Fitting a nanobody to the S4 domain-containing protein YaaA

This site on the S4 domain-containing protein YaaA mixes acidic and aromatic loop residues with a helical surface where nonpolar side chains lie among charged ones. A binder must cover the greasy parts while compensating any polar group it takes out of water. All structures and outcomes here come from computation, and none has been measured.

The target sequence is MEYKLFDEYITLQALLKELSIIHSGGAIKSFLANNVVLFNGEEEKRRGKKLRYGDVITIPSEELEITIVVPTQSEIEKYKKEVAERLRVSAIVKKMNKDNKKKQKKLQTKESNKTKRKPVRFPGI

The starting nanobody is QLQLVESGGGLVQAGGSLRLSCTASGSAYVMGWFRQGPGKEREFVAVINRSGSITWYVDSVKGRFTISRDNAKNTLYLQMNSLKSEDTAVYYCAAVASQLSNEMYWGKGTRVTVSS

The predicted pose of the binder on its target:
Amino acid sequence: MEYKLFDEYITLQALLKELSIIHSGGAIKSFLANNVVLFNGEEEKRRGKKLRYGDVITIPSEELEITIVVPTQSEIEKYKKEVAERLRVSAIVKKMNKDNKKKQKKLQTKESNKTKRKPVRFPGI
Amino acid sequence: QLQLVESGGGLVQAGGSLRLSCTASGSAYVMGWFRQGPGKEREFVAVINRSGSITWYVDSVKGRFTISRDNAKNTLYLQMNSLKSEDTAVYYCAAVASQLSNEMYWGKGTRVTVSS
Repeated sequence: MEYKLFDEYITLQALLKELSIIHSGGAIKSFLANNVVLFNGEEEKRRGKKLRYGDVITIPSEELEITIVVPTQSEIEKYKKEVAERLRVSAIVKKMNKDNKKKQKKLQTKESNKTKRKPVRFPGI
Repeated sequence: QLQLVESGGGLVQAGGSLRLSCTASGSAYVMGWFRQGPGKEREFVAVINRSGSITWYVDSVKGRFTISRDNAKNTLYLQMNSLKSEDTAVYYCAAVASQLSNEMYWGKGTRVTVSS
């Protein structure tokens, strides 16, 4: 698979977390102890190993080969717009969640008891 | 949880300069600045990737504002030059935890007032 890198480098730990190969930074030590990871064909055990364009990560136990690739100029421009939009939307969602949390506290006991007491389930439609 | 604390806001004369700082409680992938002027929606100002190799700005601040970061200090900066009354806003620091993550964090903001 190809990984498009929008930076000068990514660490091995960050790559594995972003690809959901590990669930947290804390899992990296156990993963590297129990799995062979090859950096350009050589075993790599350093979670902080910097990976750059053209580097290849191989994980035989996962049947994975990951090539770090240069994004096109068009992909970079699209990425810039997407990051700015994601941050803008995040601010709106954070405000909405805060407002919903206030509403939920007002109704918390009543609505929580209603959901716990719904005994009915209907098989497929 | 990544915590972000902005500082460096204040009152400044039009044409003046101000430097904002944002200290993060840990490392972040992409960091940026947004602002909210009186009666306006929060708008994009600038963002920077982790290495600083990619930066981009809203058109209205290009050539006047410079975004930078010091990863050893987990600190983001915004150098604001040639300030205009239109730059009056609460400035917010933002951070994205990773390239593919939707985990995003915001500071509480720092107020900048540009007087004519």

Numbering is sequential along each chain and follows no antibody scheme. Each candidate is made from, and compared with, the working design, meaning the best so far.

What does N102D do in the binder's third binding loop, where Asn102 grazes target Arg86? It is predicted to be harmless but no improvement, and is not kept. Although aspartate could pair with arginine, the candidate has no reliable placement to show such a bond.

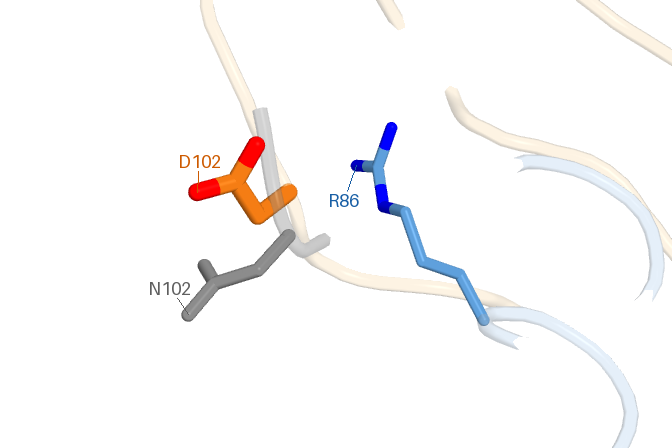
N102D is overlaid on the earlier pose near target Arg86, with the old side chain gray, the new one orange and target residues blue. The close-ups each come from a single predicted structure, whose polar contacts are dashed; the text follows the consensus of the predictions, so the two can differ.

How does A94Y fare, replacing an alanine at that loop's base that just reaches target Leu87? The candidate is predicted to bind worse. Its position is uncertain, but the ring may be too bulky for this spot.

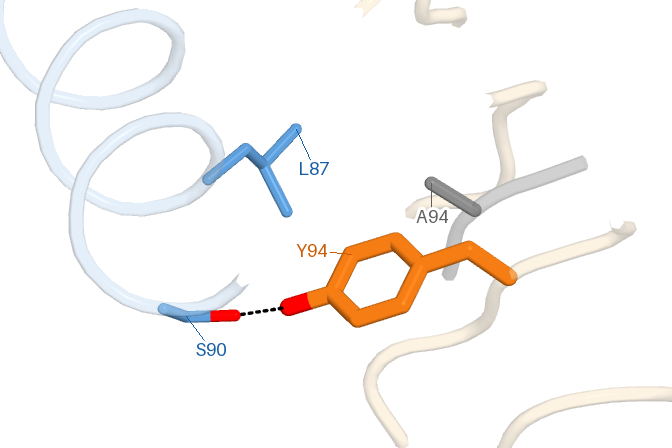
A94Y is shown with target Leu87 and Ser90.

What follows from S98K, given that binder Ser98 has no lasting contact with the target? The replacement is predicted to be tolerated, without earning a place. Binder Val47 now meets target Leu87, but the lysine finds no steady partner, which may explain why its charge matters little.

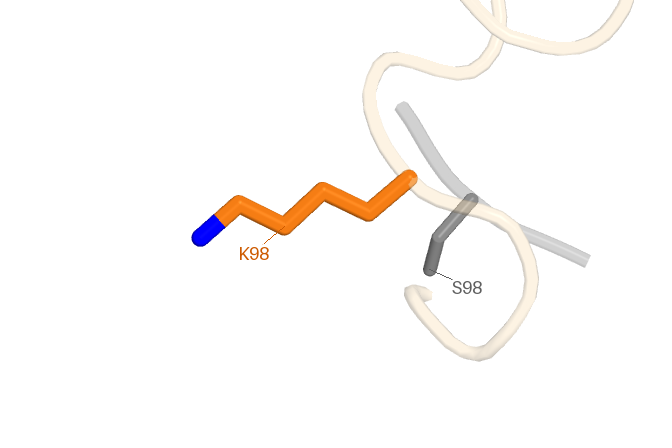
S98K is shown with the old binder overlaid on the new pose and no target residue near enough to draw.

What about R50N/W56D, in and beside the second binding loop? Binder Arg50 hydrogen-bonds to target Asp7 and Tyr9, while Trp56 lies against target Lys80 and Val83 and bonds to the Lys80 backbone. The pair is predicted to be damaging. No dependable pose emerges; trading a broad ring for a small acid is a plausible cause, though neither replacement is tested alone.

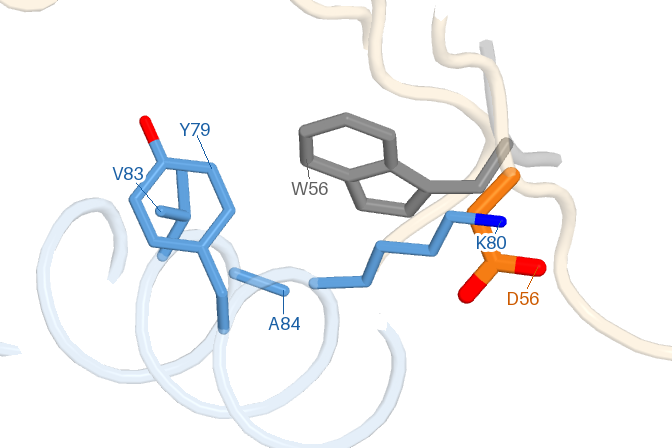
W56D is shown with target Tyr79, Lys80, Val83 and Ala84.

Does S98G, removing the side chain of that same unengaged serine, make a difference? This candidate is predicted to bind far better and becomes the working design. Gly98 only brushes target Glu18, but binder Gln99 gains contact with target Tyr79, and binder Glu103 forms a salt bridge with target Lys17. Glycine allows backbone angles that serine and lysine disfavor, so it may let its neighbors settle closer.

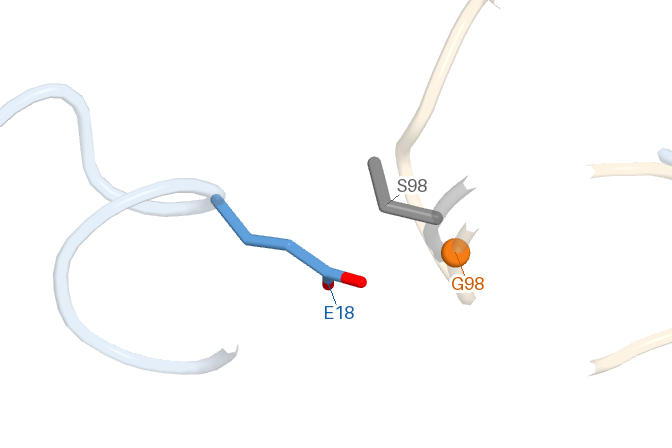
S98G is shown beside target Glu18.

How does the complex respond to L100Y/M104T? Binder Leu100 touches target Glu18 and bonds to it through its own backbone, while Met104 rests on target Arg86, Leu87 and Ser90. The pair is predicted to stabilize the complex and is carried forward. Tyr100 retains the backbone bond and reaches target Tyr3 and Phe6. Thr104 still touches Leu87 and Ser90, adding a hydrogen bond to Ser90 and another from its backbone to target Lys94. Together these gains seem to outweigh losing the Glu103 salt bridge and some Trp56 contacts.

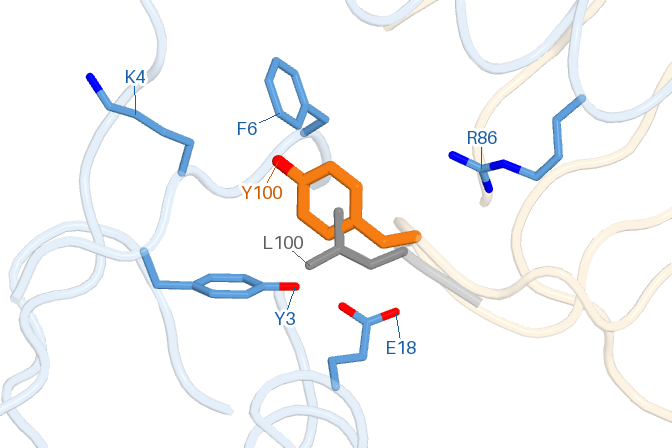
L100Y is shown among target Tyr3, Lys4, Phe6, Glu18 and Arg86.

What happens with I54D/A95D, where binder Ile54 contacts target Phe6, Ile76 and Lys80, and Ala95 skims target Leu87? The candidate is expected to be a far weaker binder. It cannot be placed reliably. Either acid might have to shed water beside nonpolar groups, which is costly.

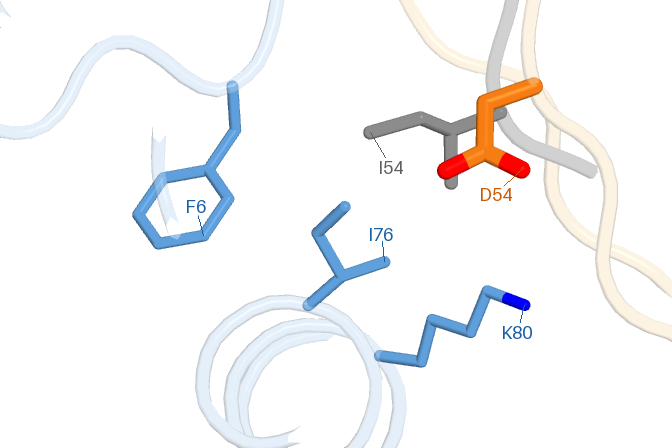
I54D is overlaid on the earlier pose with target Phe6, Ile76 and Lys80.

What is the effect of T104E, replacing the threonine that engages target Leu87, Ser90 and Lys94? It is predicted to destabilize the complex. The binder adopts a different pose, with Glu104 forming a salt bridge to target Lys95 and touching Met96 and the like-charged Asp99. A longer, charged side chain probably fits the original site poorly, and a new salt bridge need not repay that loss.

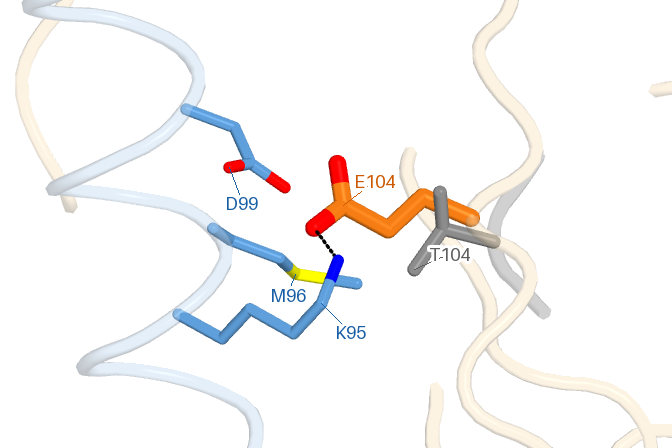
T104E is shown with target Lys95, Met96 and Asp99, with the old binder overlaid on the new pose.

Where does R50L/Y100Q/E103T lead? Binder Arg50 contacts target Asp7 and Tyr9, Tyr100 contacts target Tyr3, Phe6 and Glu18, and Glu103 now only grazes target Lys17. The combination is predicted to be very harmful. Leu50 preserves the arginine's contacts and Thr103 has no steady partner, while Gln100 keeps only the backbone bond to Glu18. Lost packing against the two aromatic rings may contribute, but the three effects cannot be separated.

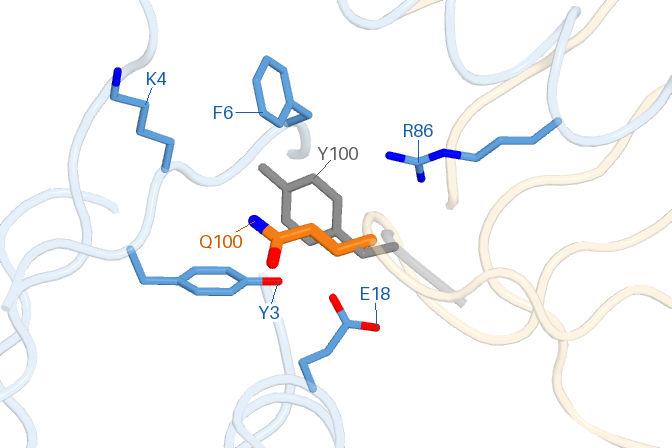
Y100Q is shown with target Tyr3, Lys4, Phe6, Glu18 and Arg86.

And N49M/R50N/Y100I, which replaces the same arginine and tyrosine along with Asn49, a binder residue that touches target Asp7 and bonds to the Phe6 backbone? This set is predicted to be advantageous and enters the working design. Met49 lies against target Phe6, Asp7 and Tyr79, Asn50 keeps the backbone bond to Asp7, and Ile100 both touches and bonds to Glu18. Binder Tyr29 gains hydrogen bonds to Asp7 and the Tyr9 backbone, while binder Ile54 leaves Phe6 and Lys80. Methionine's flexible, nonpolar chain may compensate for lost packing, though the credit belongs to the set. A ring at position 100 is evidently not essential.

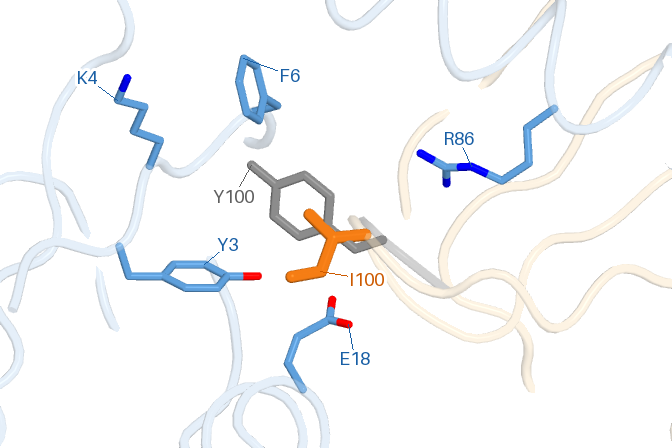
Y100I is shown with target Tyr3, Lys4, Phe6, Glu18 and Arg86.

What comes of M49K/N102E/T104L? Binder Met49 sits on target Phe6, Asp7 and Tyr79, Asn102 brushes target Arg86, and Thr104 bonds to target Ser90 and Lys94. The candidate is predicted to bind far worse. Without a trustworthy pose the reasons are tentative: lysine brings charge to a partly aromatic patch, and leucine lacks threonine's hydroxyl.

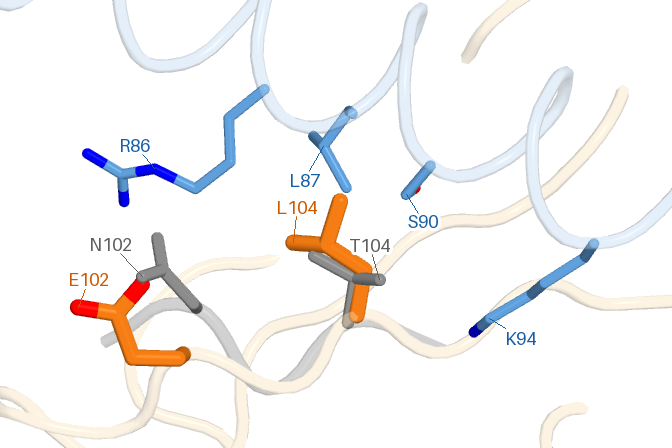
T104L and N102E are overlaid on the earlier pose with target Arg86, Leu87, Ser90 and Lys94.

How does M49S/I100Y/T104V compare, changing that methionine and threonine together with Ile100, the partner of target Glu18? It is predicted to be severely damaging. The binder shifts: Ser49 only grazes target Glu85 and Val89, Tyr100 has no stable contact, and Val104 meets target Lys95, Met96 and Asp99. Since tyrosine served at position 100 before, suspicion falls more on losing methionine's reach or threonine's hydroxyl.

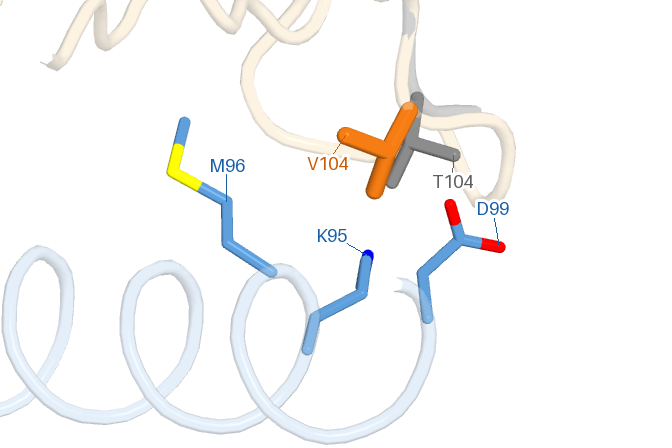
T104V is shown with target Lys95, Met96 and Asp99, with the old binder overlaid on the new pose.

What does Y29A do in the first binding loop, where Tyr29 touches target Asp7 and Ile10 and hydrogen-bonds to Asp7 and the Tyr9 backbone? The candidate is predicted to bind about as well, and the working design stands. Alanine holds none of these interactions, so contacts do not explain the result. Perhaps those hydrogen bonds are worth little more than bonds to water.

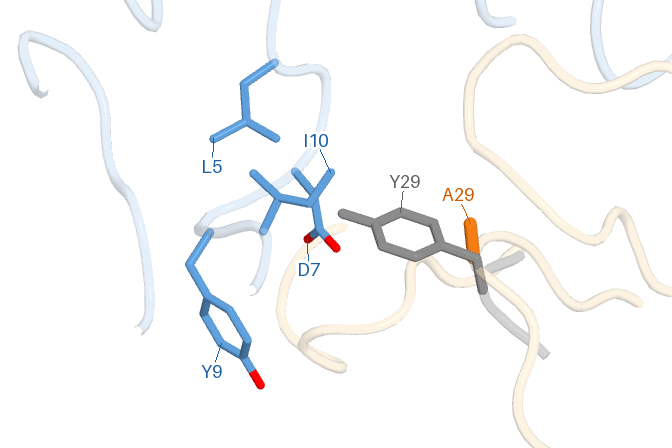
Y29A is shown with target Leu5, Asp7, Tyr9 and Ile10.

How does V96M/Q99L/N102W turn out? Binder Val96 rests on target Leu87, and Asn102 skims target Arg86. Binder Gln99 hydrogen-bonds to target Tyr3 and the backbone of Lys4 and Phe6, while its own backbone bonds to Glu18 and Tyr79. The trio is predicted to destabilize the complex greatly. No reliable arrangement is found. Leucine cannot reproduce glutamine's side-chain bonds, although crowding by the two larger residues could also matter.

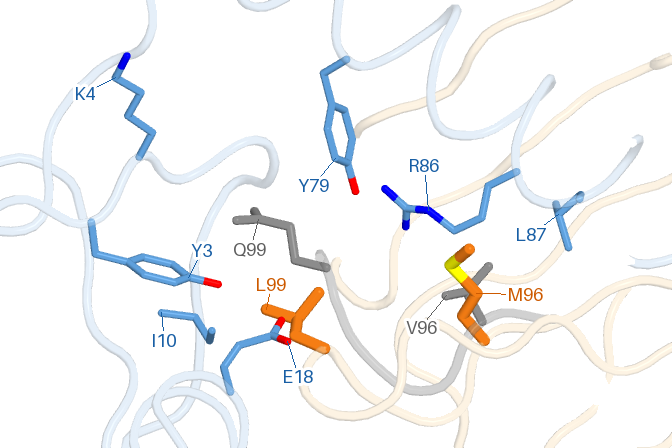
Q99L and V96M are overlaid on the earlier pose with target Tyr3, Lys4, Ile10, Glu18, Tyr79, Arg86 and Leu87.

What about N50H, where binder Asn50 bonds to target Asp7 through its backbone? It is predicted to be tolerated, with no clear gain, and is not adopted. His50 keeps the bond and adds contact with target Tyr9. A bond made by the backbone probably leaves the side chain fairly free to vary.

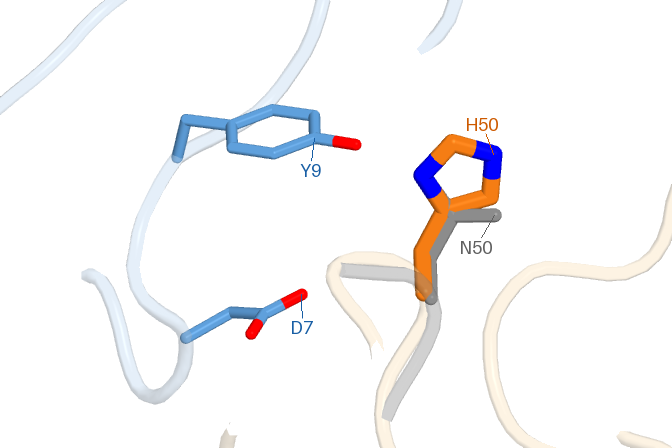
N50H is shown with target Asp7 and Tyr9.

The best design overall carries N49M/R50N/S98G/L100I/M104T. It is expected to be a far stronger binder than the start, and its interface is modelled with confidence.

Its sequence is QLQLVESGGGLVQAGGSLRLSCTASGSAYVMGWFRQGPGKEREFVAVIMNSGSITWYVDSVKGRFTISRDNAKNTLYLQMNSLKSEDTAVYYCAAVAGQISNETYWGKGTRVTVSS

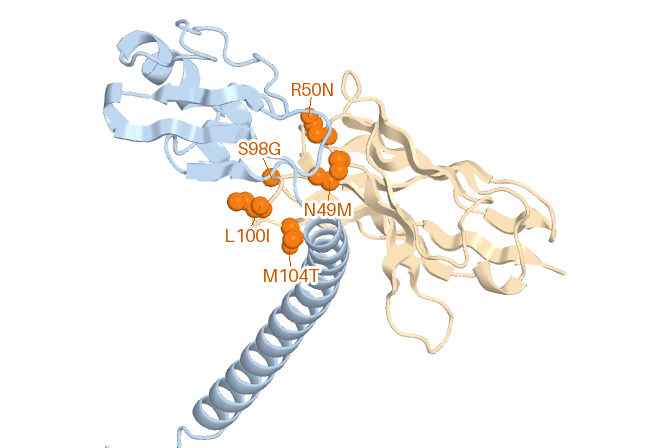
The whole final complex shows the target in pale blue and the binder in pale orange, with side chains that differ from the start as orange spheres.

Against this target, the predictions favor a third binding loop with glycine at 98, a hydrogen-bonding glutamine at 99, a largely nonpolar residue at 100 and a small, hydroxyl-bearing threonine at 104. Binder Phe34, Val96 and Trp106 cover target Leu87, while binder Trp56 lies along target Tyr79, Lys80 and Val83. At the target's acidic loop, the favored combination places binder Met49 against Phe6 and Asp7, with binder positions 50 and 51 bonding to Asp7. The side chains at 29 and 50 appear more forgiving.

The predictions argue against a bulky ring at binder position 94 and glutamate at 104. Less certainly, because these replacements come in groups, they also discourage acids at 54, 56 and 95, lysine or serine at 49, and purely nonpolar side chains at 99 and 104.